# Swaps in a minibinder against the molybdopterin synthase sulfur carrier subunit

A phenylalanine projects from a strand of the bacterial molybdopterin synthase sulfur carrier subunit, in a site that mixes hydrophobic side chains with charged ones. This protein was the target of a 77-residue helical minibinder. All structures and binding effects described here were computed, and none was measured.

Target sequence: MTMIRVRLFAALRELAGASEVEAEGKSAGDVIDVLSSRYGERFTQIAAVGSVVVNGERASRSTPVAPGDEVALLPPVSGGSPMRNSRG

Starting binder: DDERFFRRLIRQLERLRRRRTLTREQRTHFIYLYDSAEEALEAGLSPEEVASALDGVRENPESAELVDAVLREVEAE

Modelled complex:
């Protein structure tokens, strides 16, 4: 079983409706691709410009993952989401 | 003084990392907070964006006390 625990922040968390999810994959990039397919185009765009952490260390899409590992997706503050146009 | 706040926050996060061994989850949350603060400083964003990141980090029980300690140091000046 290759399910990887994924922690989501900010807009990614909002789009997924959860702060933790699971995805299959052998690399962080595989995991991101699964989640992007699951949650749609806006998730895909934000995840593509964000950064990735594996097991508490800065990582990249090519970083291998295994069961028991944790992937975290960190969206950028200013570049990954349109401004929330609330009044306020 | 948003710039001053973010500079203080970044400095305190760097000091915490040097003085403490963090768990895997704590490192993840602190990287997120650190990167959010750096980006806010560089882009001239308001504290509101970083407050959302802080709220997310505070929901993690392992990180909550450490984040509160960092904020106390930032505000103590």
């Amino acid at each position: 079983m290759t399910m990887i625990r994924v922690r989501l922040f900010a807009a990614l968390r909002e789009l997924a409706g959860a702060s933790e999810v699971e995805a299959e994959g052998k690399s962080a990039g595989d995991v991101i691709d699964v989640l992007s397919s699951r949650y749609g185009e806006r998730f895909t765009q934000i995840a593509a410009v964000g950064s990735v952490v594996v097991n508490g260390e800065r990582a990249s899409r090519s970083t291998p993952v295994a069961p028991g590992d944790e992937v975290a997706l960190l969206p950028p503050v200013s570049g990954g989401s349109p401004m929330r146009n609330s009044r306020g | 003084d948003d710039e001053r706040f973010f500079r203080r926050l970044i400095r305190q996060l760097e000091r915490l990392r040097r003085r403490r061994t963090l768990t895997r989850e704590q490192r993840t949350h602190f990287i997120y907070l650190y990167d959010s603060a750096e980006e806010a400083l560089e882009a001239g964003l308001s504290p509101e964006e970083v407050a959302s990141a802080l709220d997310g980090v505070r929901e993690n029980p392992e990180s909550a006390e450490l984040v509160d300690a960092v904020l106390r140091e930032v505000e103590a000046e």

The starting binder presented its second helix to the site. Its Thr28, His29 and Tyr32 lay against target Phe9, while its Asp35 paired with target Arg58. Each step was made on the running best, initially this design.

## Step 1: R24P

R24P was predicted to be harmless, but brought no gain and was not kept. Binder Arg24 had hydrogen-bonded to target Asn55 and the Gly68 backbone. Proline only rested against Asn55, while binder Arg27 gained a salt bridge to target Glu57, which may have offset the loss.

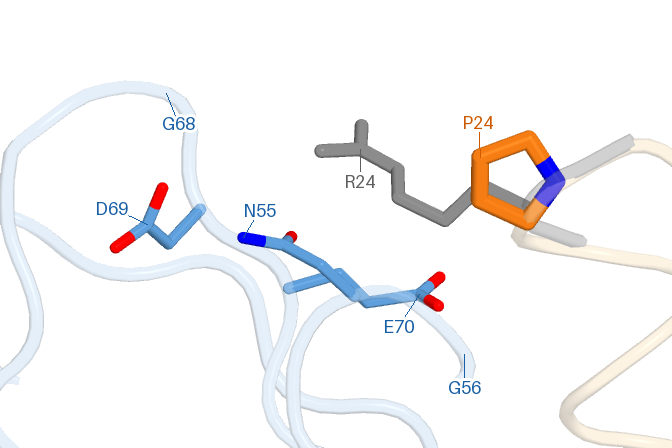
R24P near target Asn55 and Gly68, with the old side chain gray, the new one orange and target residues blue. Each close-up shows one of several predicted models, with close polar atoms joined by dashes; only those that persist from model to model count as bonds in the text.

## Step 2: R24P/E39R

With R24P/E39R, computed binding went down, so the starting design stayed. Binder Glu39 had hydrogen-bonded to the target loop at Val77 and Ser78. Arginine still touched target Pro76 and Val77 but made none of those bonds. Since proline behaved as before and had been neutral alone, E39R was the likely cause, perhaps because arginine's side chain cannot accept hydrogen bonds.

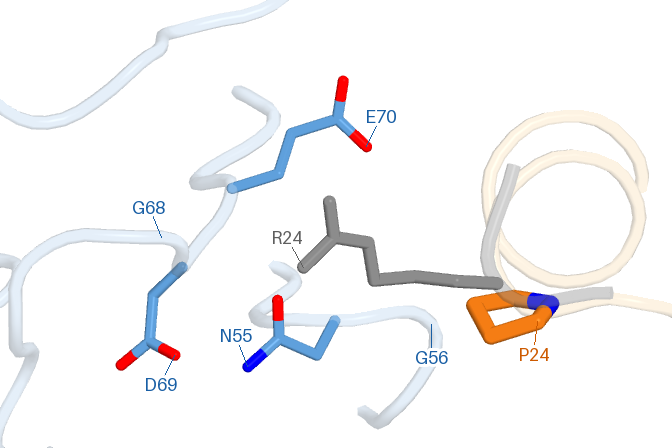
R24P beside target Asn55, Gly68 and Glu70.

## Step 3: E25R/E39Q

The predicted effect of E25R/E39Q was positive, and the pair entered the running best. Binder Glu25 had paired with target Arg7 but sat near the acidic Glu20 and Glu70. Arginine bridged to Glu70 and lay against Arg7, despite the like charges of target Arg5 and Arg7. Binder Gln39 lost the bonds to target Ser78 but kept one to the Val77 backbone. Neither swap was tested alone.

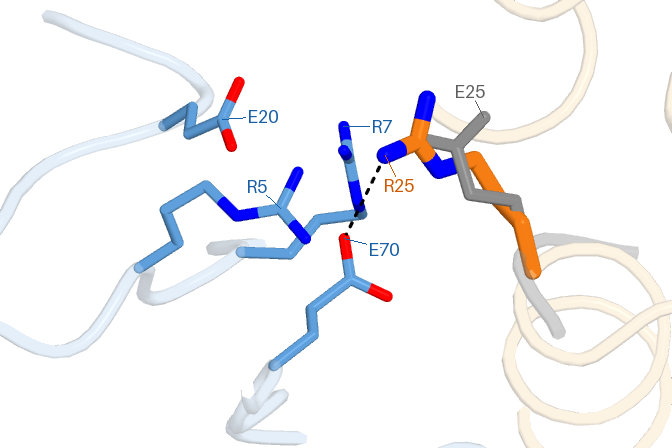
E25R among target Arg5, Arg7, Glu20 and Glu70.

## Step 4: S36Y/D55Y

S36Y/D55Y made the modelled interface deteriorate sharply and was dropped. Binder Ser36 had only grazed target Val77, whereas tyrosine pressed against it. Binder position 55, in the third helix, had no lasting target contact either way. Crowding at position 36 is plausible, though this pair could not establish it.

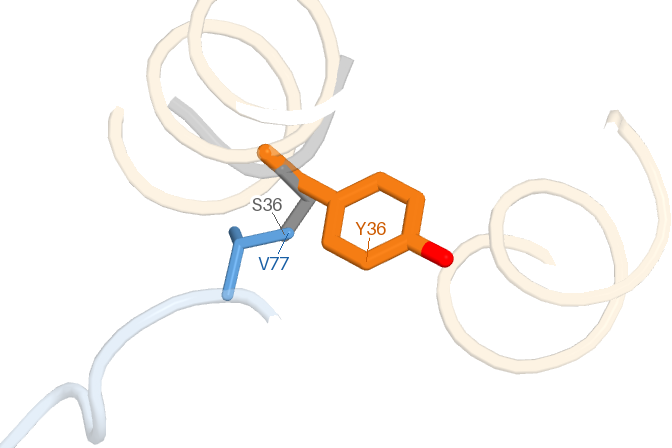
S36Y next to target Val77.

## Step 5: D35N

D35N was predicted to be harmful and was not kept. The salt bridge from binder Asp35 to target Arg58 became a hydrogen bond, and binder Leu45 lost contact with target Val77. Asparagine is about the size of aspartate, which suggests that the charge mattered.

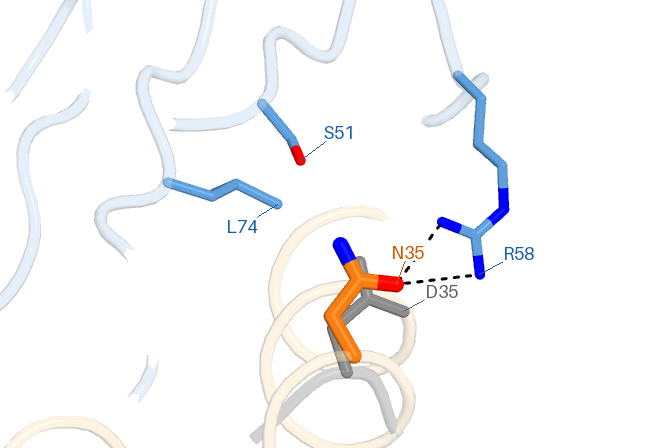
D35N with target Ser51, Arg58 and Leu74.

## Step 6: H29D/A69E

H29D/A69E left computed binding about level, and the running best stood. Binder position 29 traded contact with target Phe9 for a salt bridge to Arg7. Binder Arg25 added a bridge to target Glu20 and a backbone hydrogen bond with Arg7, so gains and losses may have cancelled. Position 69, in the binder's fourth helix, stayed out of the interface.

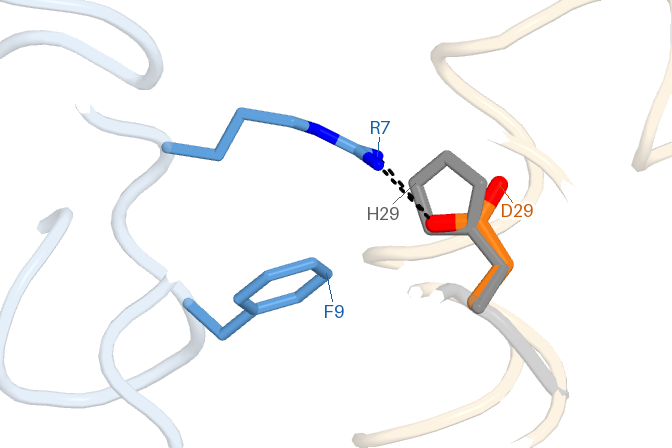
H29D beside target Arg7 and Phe9.

## Step 7: A40G/E42K

The predicted effect of A40G/E42K was neutral, and neither swap was carried forward. Glycine gave up binder Ala40's faint contact with target Val77, and binder position 42 held no steady contact with either charge. Both second-helix side chains seemed to contribute little.

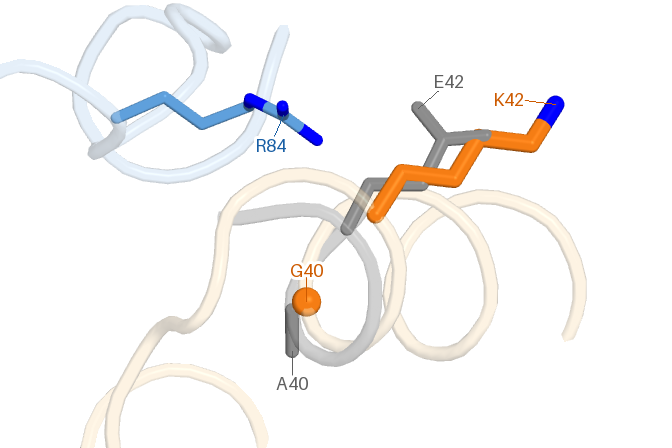
A40G and E42K with target Arg84.

## Step 8: Y34Q/E49L

Computed binding fell with Y34Q/E49L, and both were discarded. Binder position 34 only brushed target Arg58 before and after. Leu49, in the third helix, settled against target Val77 more closely than glutamate had, while binder Leu45 lost its contact there. One leucine may have displaced the other, but the loss cannot be assigned to either swap.

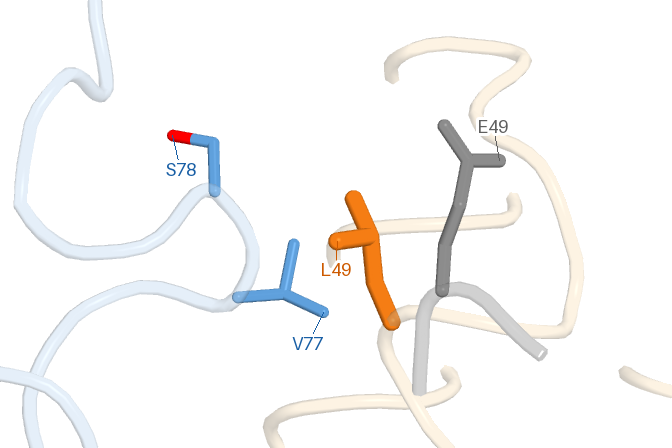
E49L near target Val77 and Ser78.

## Step 9: D35N/A40V

D35N/A40V had a strongly negative predicted effect and was rejected. Binder Asn35 again offered target Arg58 a hydrogen bond in place of a salt bridge, and Val40 lost alanine's light touch on target Val77. The drop exceeded that of D35N alone, implicating valine, whose branched side chain may suit this helix poorly.

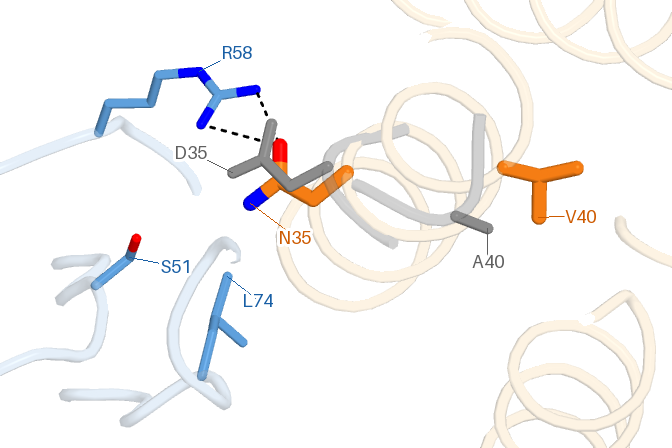
D35N and A40V with target Ser51, Arg58 and Leu74.

## Step 10: P47A

P47A was predicted to be helpful and joined the running best. Neither residue at this third-helix binder position made steady contact with the target, so contacts do not explain the gain. Alanine may have favored the helix.

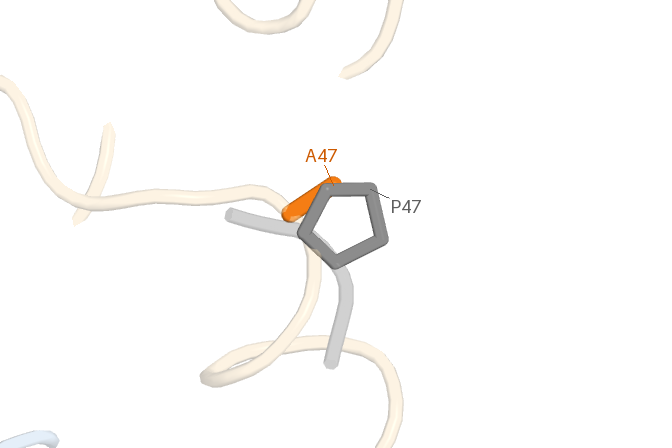
P47A, with no target residue close enough to draw.

## Step 11: R27K/T28S

Under R27K/T28S, computed binding went down steeply, and the pair was dropped. Binder Arg27 had hydrogen-bonded to the backbone of target Asn55 and Gly56, whereas lysine merely touched that glycine. Binder Thr28 had nestled against target Phe9 and Val53, but serine, a methyl group smaller, made only glancing contacts. Either loss could have mattered, and a contact gained between binder His29 and target Arg7 did not compensate.

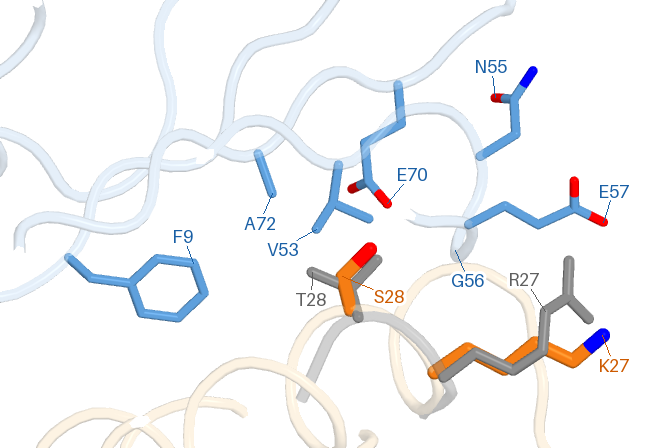
R27K and T28S with target Phe9, Val53, Asn55 and Gly56.

## Step 12: R58K

R58K on the binder had a negative predicted effect and was not kept. Neither arginine nor lysine at this third-helix position engaged the target steadily, so the contacts leave the result unexplained.

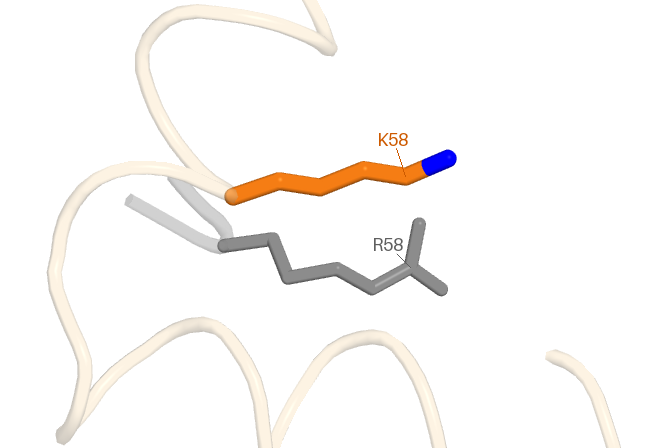
Binder swap R58K, with no target residue near enough to show.

## Step 13: S36F

S36F was predicted to be very harmful and was discarded. Like tyrosine earlier, phenylalanine pressed on target Val77, which binder Ser36 had scarcely reached. This time the swap stood alone, supporting the inference that an aromatic ring is too bulky here.

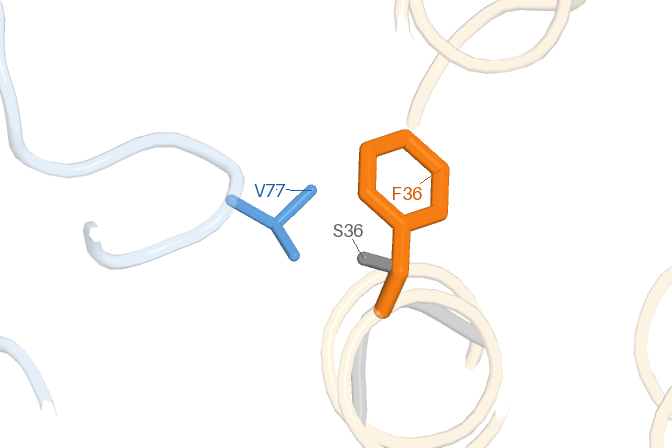
S36F next to target Val77.

## Step 14: R25K/Y32F

The modelled interface deteriorated greatly with R25K/Y32F, leaving the running best unchanged. Binder Lys25 lost arginine's bridge to target Glu70 and its contact with Arg7, yet remained near the positive Arg5 and Arg7. Binder Phe32 lacked the hydroxyl but kept tyrosine's contacts with target Phe9 and Leu74, and binder His29, Ile31 and Val57 gained contacts. Uncompensated repulsion at position 25 is a reasonable guess, though Y32F may share the blame.

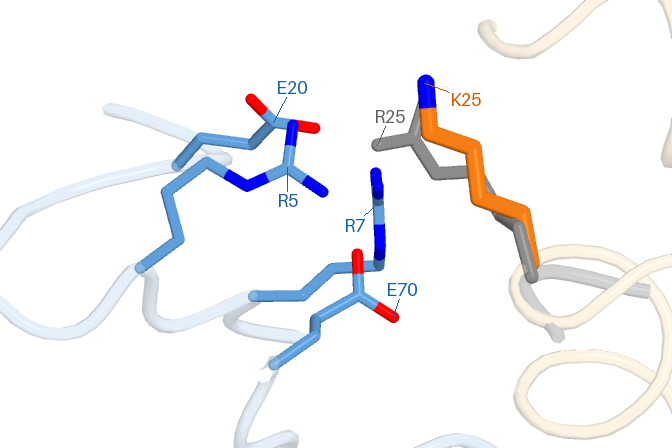
R25K among target Arg5, Arg7, Glu20 and Glu70.

## Step 15: R27A/A40L

R27A/A40L sent computed binding far down and was rejected. Like lysine, alanine at binder position 27 lost the backbone hydrogen bonds to target Asn55 and Gly56. Binder Leu40 reached target Val77, while Leu45 lost contact with it. The missing bonds, the added bulk or both could be responsible.

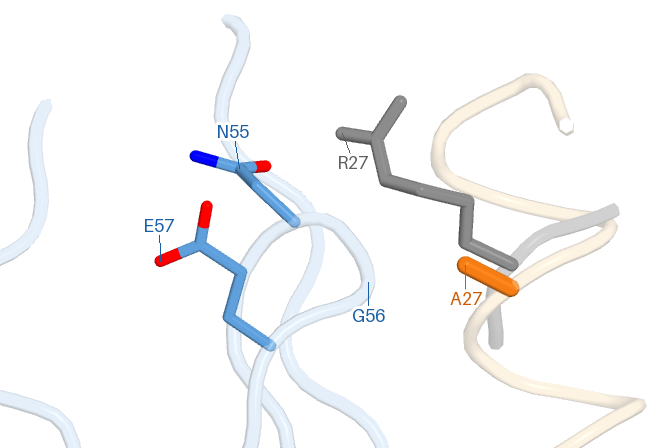
R27A beside target Asn55, Gly56 and Glu57.

## Step 16: R24A/G56E

With R24A/G56E the modelled interface improved, and both swaps were kept. Binder Ala24 still touched target Asn55 but gave up arginine's hydrogen bonds and its contact with Glu70. Binder Gly56 had made no steady contact, whereas glutamate lay against target Phe9, formed a salt bridge with Arg13 and hydrogen-bonded to the Ala10 backbone. Binder Ser36 also gained contact with target Val77 as Leu45 lost it. The new third-helix contacts could explain the gain, although G56E was not isolated.

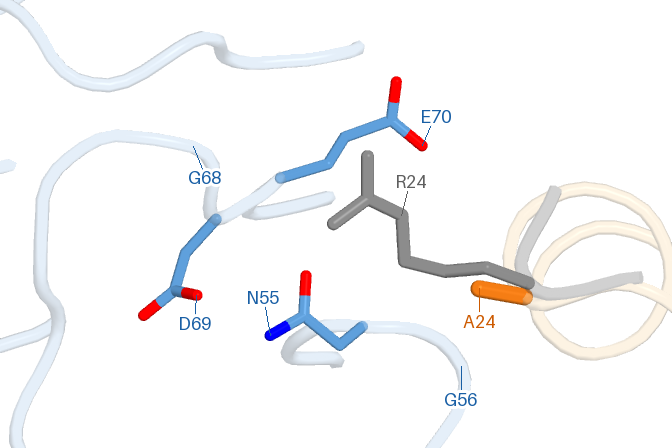
R24A near target Asn55, Gly68 and Glu70.

## The resulting design and the target's preferences

The overall best carried R24A/E25R/E39Q/P47A/G56E. Its predicted binding was far better than the starting design's, and its interface was modelled with confidence.

Final binder: DDERFFRRLIRQLERLRRRRTLTARQRTHFIYLYDSAEQALEAGLSAEEVASALDEVRENPESAELVDAVLREVEAE

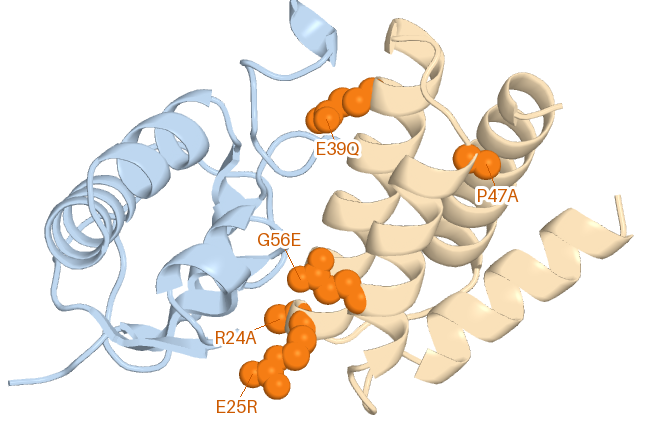
The final complex, with the target pale blue, the binder pale orange and side chains that differ from the start as orange spheres.

The predictions favor a helix that covers target Phe9, Val53 and Leu74 with binder Thr28, Ile31 and Tyr32, surrounded by polar partners. The clearest of these is an acid at binder position 35, facing target Arg58. Paired swaps also support binder Arg25 near target Glu20 and Glu70, binder Arg27 against the target's Asn55 loop, a hydrogen-bond acceptor at position 39 for the target's Val77 backbone, and binder Glu56 toward target Arg13.

Binder position 24 appears tolerant, and away from the interface the predictions prefer alanine to proline at 47 and arginine to lysine at 58. They disfavor aromatic rings at 36, arginine at 39 and, less certainly, residues larger than alanine at 40 or lysine at 25 and 27.